# Design review: a nanobody against a bacterial DUF493 protein

The target is a bacterial DUF493 domain-containing protein, or possibly one domain of it.

Target sequence: MTGKPTITYPCTWTFRIIGKNPSAIKNAVSTLIPNIDSYALKPGNTSKKGNYVSWHLTLIVLSEDQKNTYKQNLLNKSGIYFIL

Starting nanobody (VHH, 125 residues): EVQLLESGGGLVQPGGSLRLSCAASGRTSSIINDGWFRQAPGKGREFVATITRAGGLAYYGDSVKGRFTISRDNSKNTAYLQMNSLRAEDTAVYYCAALLDTGGNFVDPANYDYWGQGTQVTVSS

Folding the sequences together gives this model.
Amino acid sequence: MTGKPTITYPCTWTFRIIGKNPSAIKNAVSTLIPNIDSYALKPGNTSKKGNYVSWHLTLIVLSEDQKNTYKQNLLNKSGIYFIL
Amino acid sequence: EVQLLESGGGLVQPGGSLRLSCAASGRTSSIINDGWFRQAPGKGREFVATITRAGGLAYYGDSVKGRFTISRDNSKNTAYLQMNSLRAEDTAVYYCAALLDTGGNFVDPANYDYWGQGTQVTVSS
């Protein structure tokens, strides 16, 4: 399909995770990805009123299926609102 | 623009070690991956290793996994390739490279935006 960016694998990918608070995001990520040496997780922006937080999860993804599976599994965790 | 300069190449006996350095300068804040490739005479550029700028996550080619270690010193804006247990087949010109493109395949040399001039590594008894 022309006109859409193509992601090719393996690649470095950063998910922007929006969630309830830092603990919810940290717990979701650590449960899903037990090896802490295989990802980086750092804070992003916070809403004006602190109603939600943004954190950035960077990891190496080996395939589109793996990337989509990470995204879906994170969205299923408590306190995760959406992922960009 | 980004400029890359390799150093640390040389002649070494089988089983020996070398450490290569890749000093980066210029507008380096856009780099996502630092990579190492090598090229033996008459061959294409073979992926050796990469390290992510975010989190220092490393990935290795199958032929060097377990023998080579990639690392970075952020304060010096320098990537390193520690090469241990060197073999004759490791003889090549080693190039460092910088990848700026999110979602780009980091084992494919065509996706790297900037390259150093190369440093020769020769493993010979």

The site spans strands and neighbouring loops. The binder's CDR3 follows the target from T8 to W13, CDR1 meets target T12, and CDR2 covers the patch around target Y39 and I60. All structures and outcomes here come from computation, and none is measured.

## Round 1: A58->P and N105->D

Binder A58 in CDR2 grazes target I60, while N105 in CDR3 packs and hydrogen-bonds with target T8 and Y9. With both edits, predicted affinity worsens sharply.

The pose shifts, D105 loses the backbone pairing with target T8, and packing at target T12, W13 and I60 recedes. Proline may distort CDR2, though neither edit is tested alone.

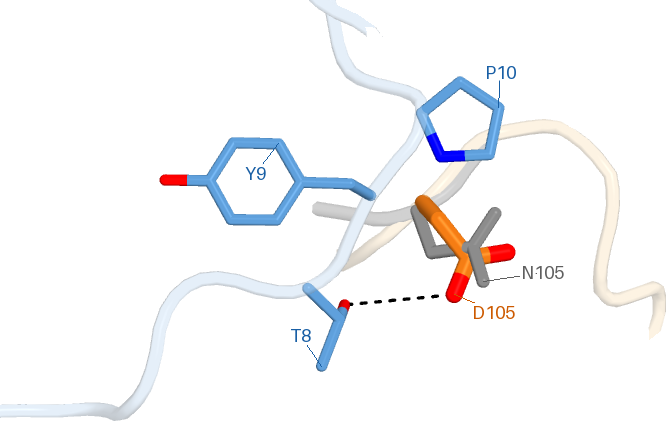
N105->D beside target T8, Y9 and P10, with the old side chain gray, the new one orange and the target blue. Throughout, dashed lines are the polar contacts of just the one model drawn; only those that persist from model to model count as bonds in the text.

## Round 2: G103->A and N105->L

Both CDR3 residues pair their backbones with that of target T8. For the edited binder, modelled association is strongly disfavored relative to the current lead, the starting design.

No reliable pose emerges. An added methyl may strain the glycine's backbone shape, and leucine's side chain cannot hydrogen-bond.

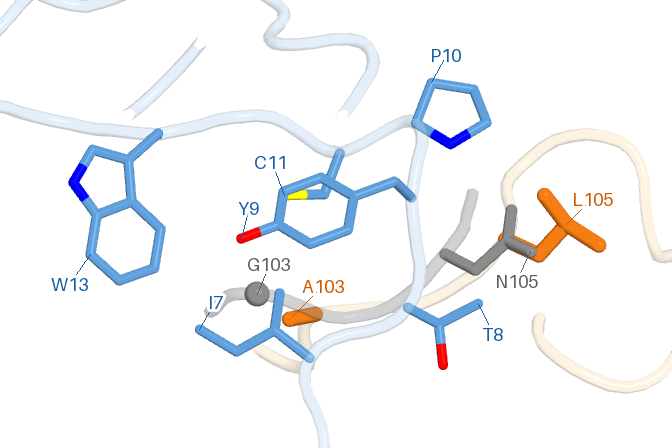
N105->L and G103->A near target T8, Y9, P10 and W13.

## Round 3: N105->L and F106->L

Binder N105 holds target T8 and Y9; its neighbour F106 bonds to the backbone of target P10 and rests against P10, C11 and I60. The pair is a large predicted loss for binding.

L106 keeps those contacts, but L105 loses backbone pairing with target T8 and the bond to Y9. Binder Y59 and V107 disengage, although G103 gains a backbone bond to target T12. Lost polar anchoring and a smaller side chain at 106 may both contribute.

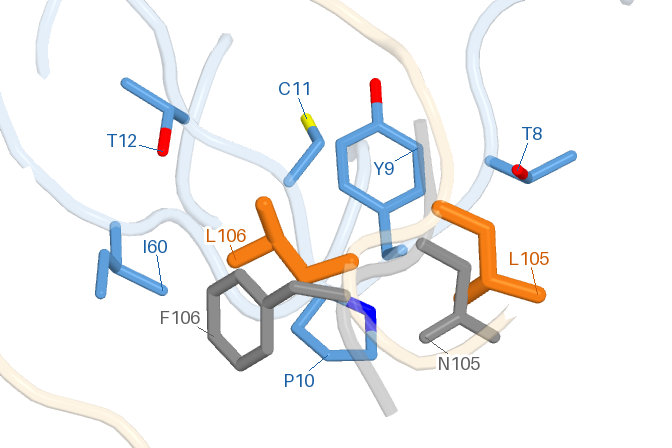
F106->L and N105->L with target T8 through T12 and I60.

## Round 4: N33->S and F106->N

Binder N33 in CDR1 hydrogen-bonds to target T12, and F106 covers target P10, C11 and I60. The computed verdict is a badly impaired binder.

The variant cannot be placed with confidence. Serine may fall short of the threonine, and asparagine probably suits the nonpolar patch poorly.

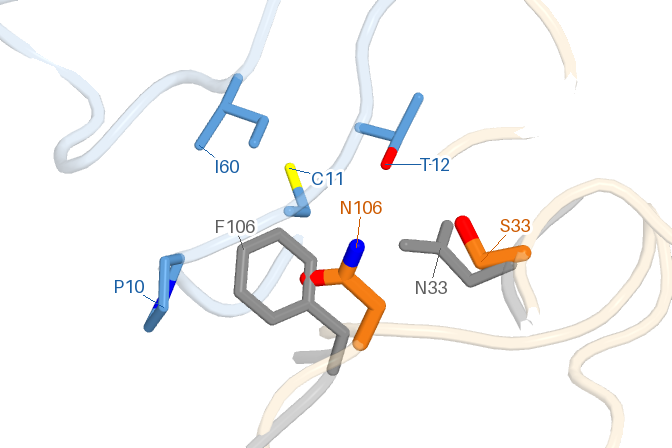
F106->N and N33->S laid onto the lead's pose, near target P10, T12 and I60.

## Round 5: N33->H and G103->T

Binder N33 bonds to target T12, and G103 to the backbone of target T8. Swapped into the current lead, these edits severely impair predicted binding.

The resulting pose is uncertain. Branched threonine may not fit where glycine sits, and histidine may misalign the CDR1 hydrogen bond.

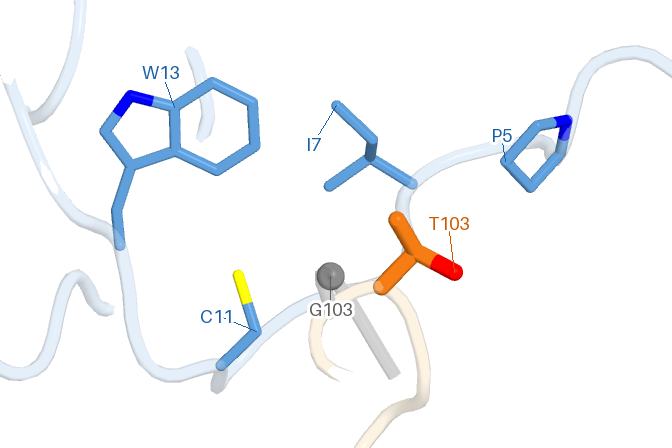
G103->T among target P5, I7, C11 and W13.

## Round 6: I32->Q and G104->S

Binder I32 in CDR1 leans on target T12, while G104 in CDR3 skims target T8, P10 and C11. The edits neither help nor hurt predicted binding appreciably, and the lead stays.

Q32 makes no lasting contact, S104 remains peripheral, and binder T102 leaves target W13. The lost packing therefore seems to matter little.

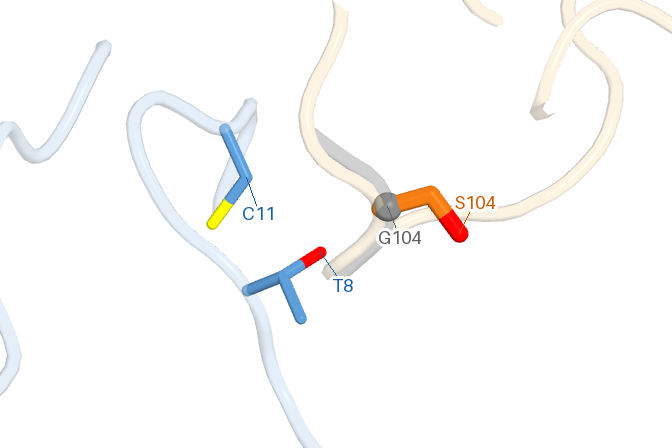
G104->S beside target T8 and C11.

## Round 7: L57->K and G103->E

Binder L57 in CDR2 nestles against target S38, Y39, L59 and I60, and G103 pairs with target T8. Predicted affinity falls steeply.

No dependable pose is found. Both edits put charge at close contacts, where shedding water is probably costly.

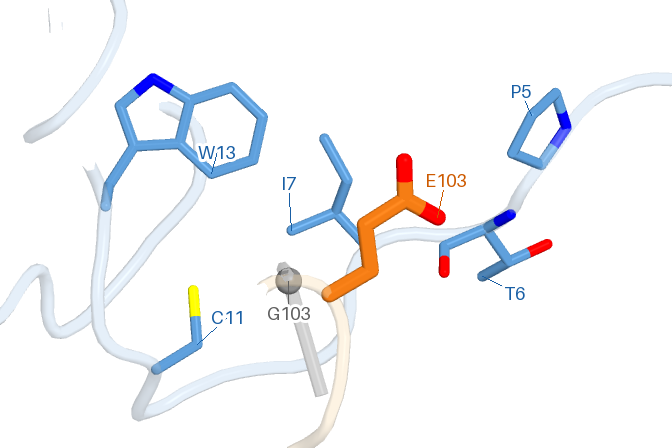
G103->E laid onto the lead's pose, near target I7, C11 and W13.

## Round 8: Y59->H and N105->H

Binder Y59 in CDR2 lies against target I60, and N105 bonds to target T8 and Y9. Modelled association is heavily disfavored compared with the current lead.

The new contacts are unresolved. Histidine may offer too little nonpolar surface at 59 and an awkward shape at 105.

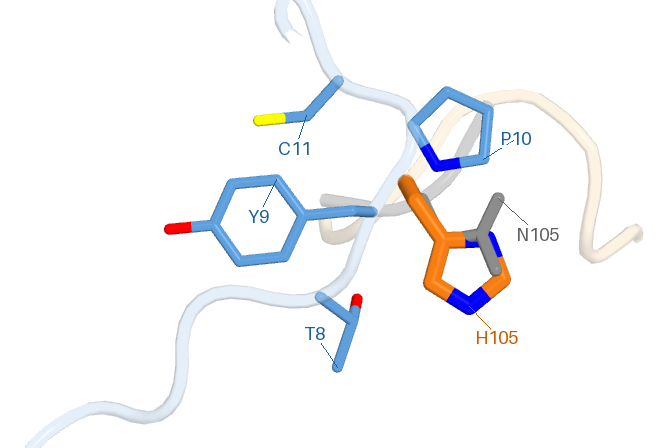
N105->H laid onto the lead's pose, beside target T8 through C11.

## Round 9: I32->Q and F106->Y

Binder I32 touches target T12, and the F106 ring sits on target P10, C11 and I60. This combination is a major loss for predicted binding.

No trustworthy pose results. Since I32->Q is tolerated in round 6, suspicion falls on tyrosine, whose hydroxyl may lack room or a partner.

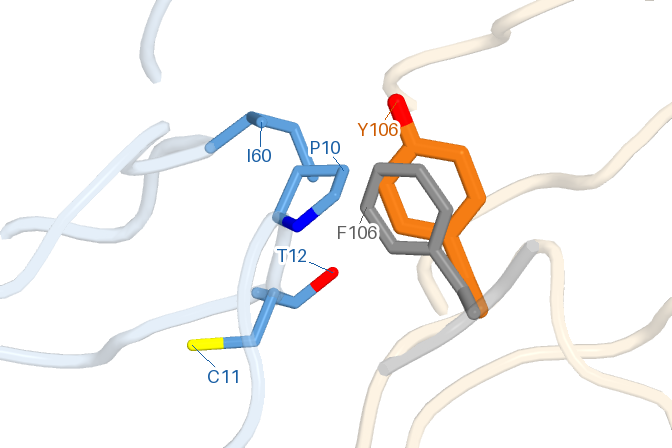
F106->Y with target P10, C11, T12 and I60.

## Round 10: G104->V and N105->D

Binder G104 brushes target T8, P10 and C11, while N105 bonds to target T8 and Y9. The computed verdict is an improved binder, and both edits carry forward.

V104 still touches only lightly. D105 loses the bond to target Y9 but, unlike in round 1, keeps backbone pairing with T8. Binder G103 gains a backbone bond to target T12, and binder T102 moves from target W13 to T12. Valine may stiffen the loop in a useful shape, though neither edit can be credited alone.

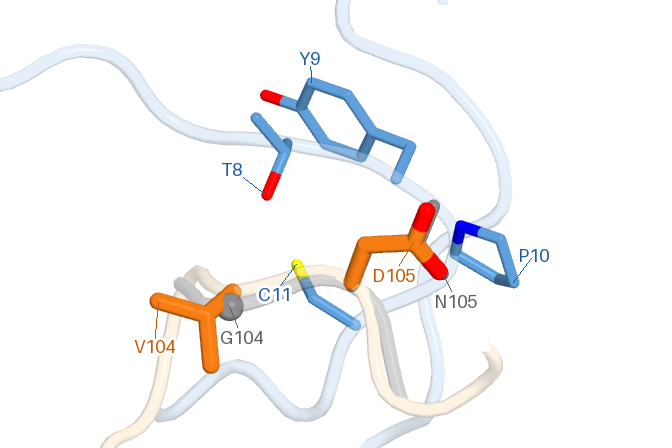
N105->D and G104->V along target T8 through C11.

## Round 11: A54->I and T102->E

Binder A54 in CDR2 rests on target T58, and T102 in CDR3 on target T12. Placed in the current lead, the edits boost predicted binding, and both are kept.

I54 stays on target T58. E102 lies along target T12, W13 and T14, hydrogen-bonding to the backbone and side chain of T14. Glutamate's reach and acceptor oxygens plausibly suit this strand, while isoleucine may add useful packing.

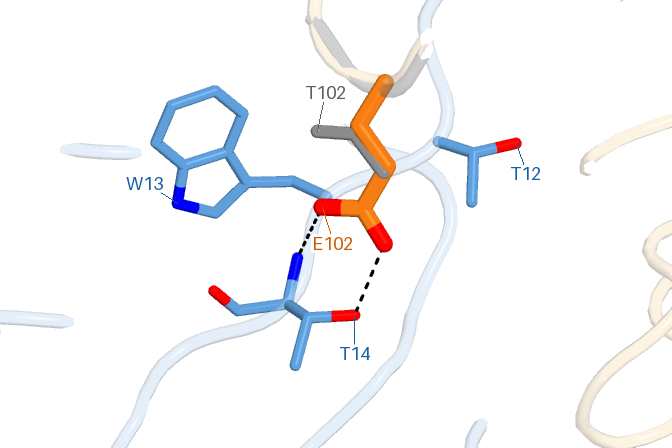
T102->E beside target T12, W13 and T14.

## Round 12: I32->V and D101->K

Binder I32 contacts target T12, whereas D101 in CDR3 has no persistent target partner. The pair leaves predicted binding about level and is not adopted.

V32 preserves the packing and K101 stays uninvolved, which probably explains why the charge reversal is tolerated.

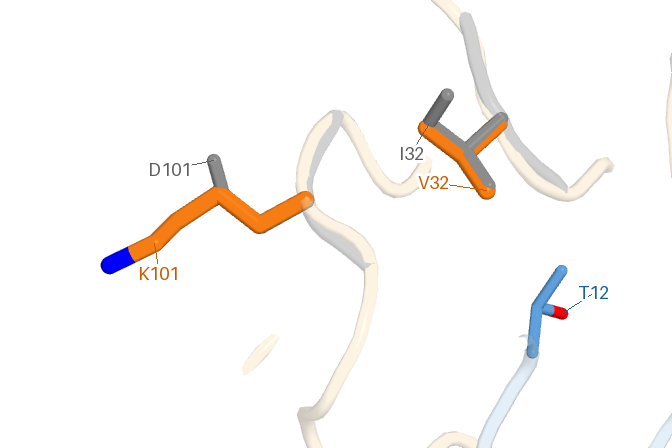
I32->V and D101->K with target T12.

## Round 13: N33->W and F106->L

Binder N33 bonds to target T12, and F106 presses against target P10, C11 and I60. Expected affinity drops greatly.

The complex has no convincing pose. Tryptophan may crowd the threonine, while leucine gives up the flat ring that suits packing against proline.

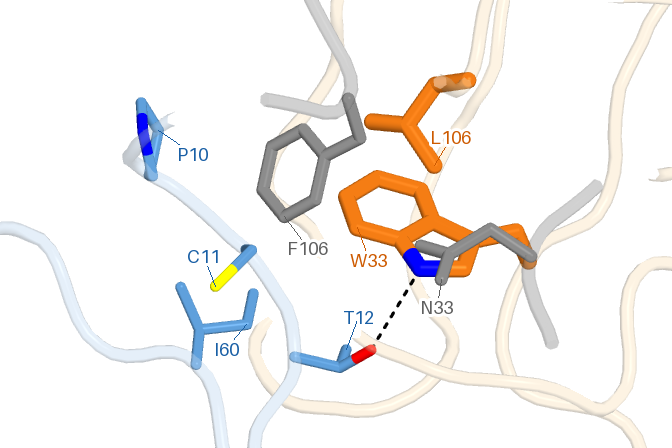
F106->L and N33->W near target P10, C11, T12 and I60.

## Round 14: N33->L and L57->H

Binder N33 is a polar partner for target T12, and L57 covers target S38, Y39, L59 and I60. Predicted association is far less favorable than for the current lead.

Placement is unreliable. Leucine cannot supply a side-chain hydrogen bond, and histidine may be too polar or rigid for the CDR2 contact.

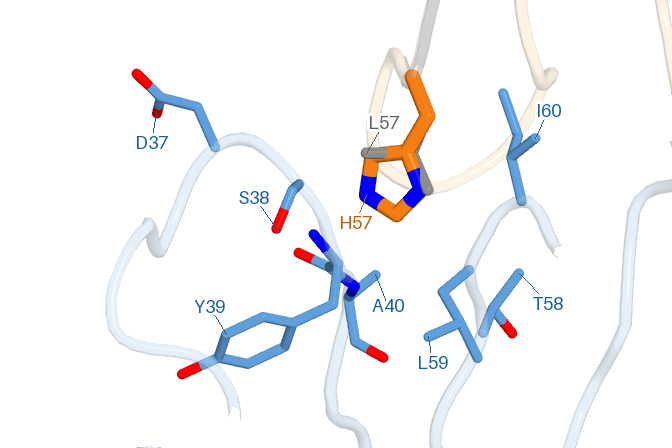
L57->H laid onto the lead's pose, near target S38, Y39, L59 and I60.

## Round 15: D105->E and N111->D

In CDR3, D105 bonds to target T8 and packs against T8 and Y9, while N111 only grazes T8. Together the edits are a heavy predicted loss for binding.

With no settled pose, contacts cannot explain the result. A longer side chain at 105, or an added negative charge at 111, might disturb the loop.

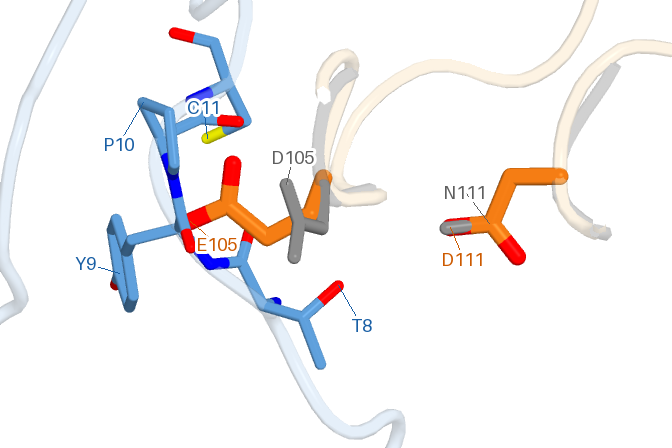
D105->E and N111->D laid onto the lead's pose, beside target T8 through C11.

## Round 16: L57->P and F106->W

Binder L57 and F106 both meet target I60, the former also covering S38, Y39 and L59, the latter P10 and C11. Introduced into the current lead, the edits greatly impair modelled binding.

The pose is again doubtful. Proline may bend CDR2 and remove packing, and tryptophan may be too bulky.

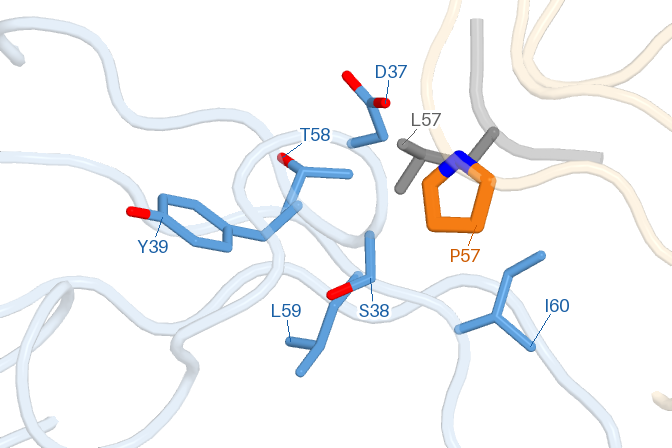
L57->P laid onto the lead's pose, near target S38, Y39, L59 and I60.

## Final design: A54->I, T102->E, G104->V and N105->D

The best design is the round 11 lead. Its predicted binding is far better than the starting nanobody's, and its interface is modelled with confidence.

Final sequence: EVQLLESGGGLVQPGGSLRLSCAASGRTSSIINDGWFRQAPGKGREFVATITRIGGLAYYGDSVKGRFTISRDNSKNTAYLQMNSLRAEDTAVYYCAALLDEGVDFVDPANYDYWGQGTQVTVSS

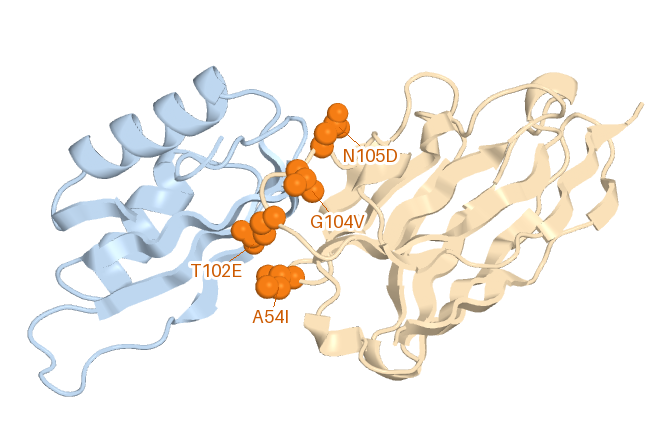
The final complex, with the target pale blue, the binder pale orange and side chains that differ from the start as orange spheres.

## What this target wants

The predictions favor a CDR3 that pairs backbone to backbone with the target: binder G103 with T8 and T12, D105 with T8, and F106 with P10. They favor glycine at 103, a short polar side chain at 105 and phenylalanine at 106. Valine at 104 helps in company with aspartate at 105, as does glutamate at 102, reaching target T14, in company with isoleucine at 54.

Around that loop, the favored binder keeps a compact hydrogen-bonding N33 at target T12, with aliphatic L57 and aromatic Y59 against target I60. Binder positions 32 and 101 appear tolerant.

The predictions disfavor adding a side chain at 103, enlarging 105, replacing N33 or F106, and putting polarity or proline at 57. Because all edits come in pairs, these preferences for single positions remain inferences.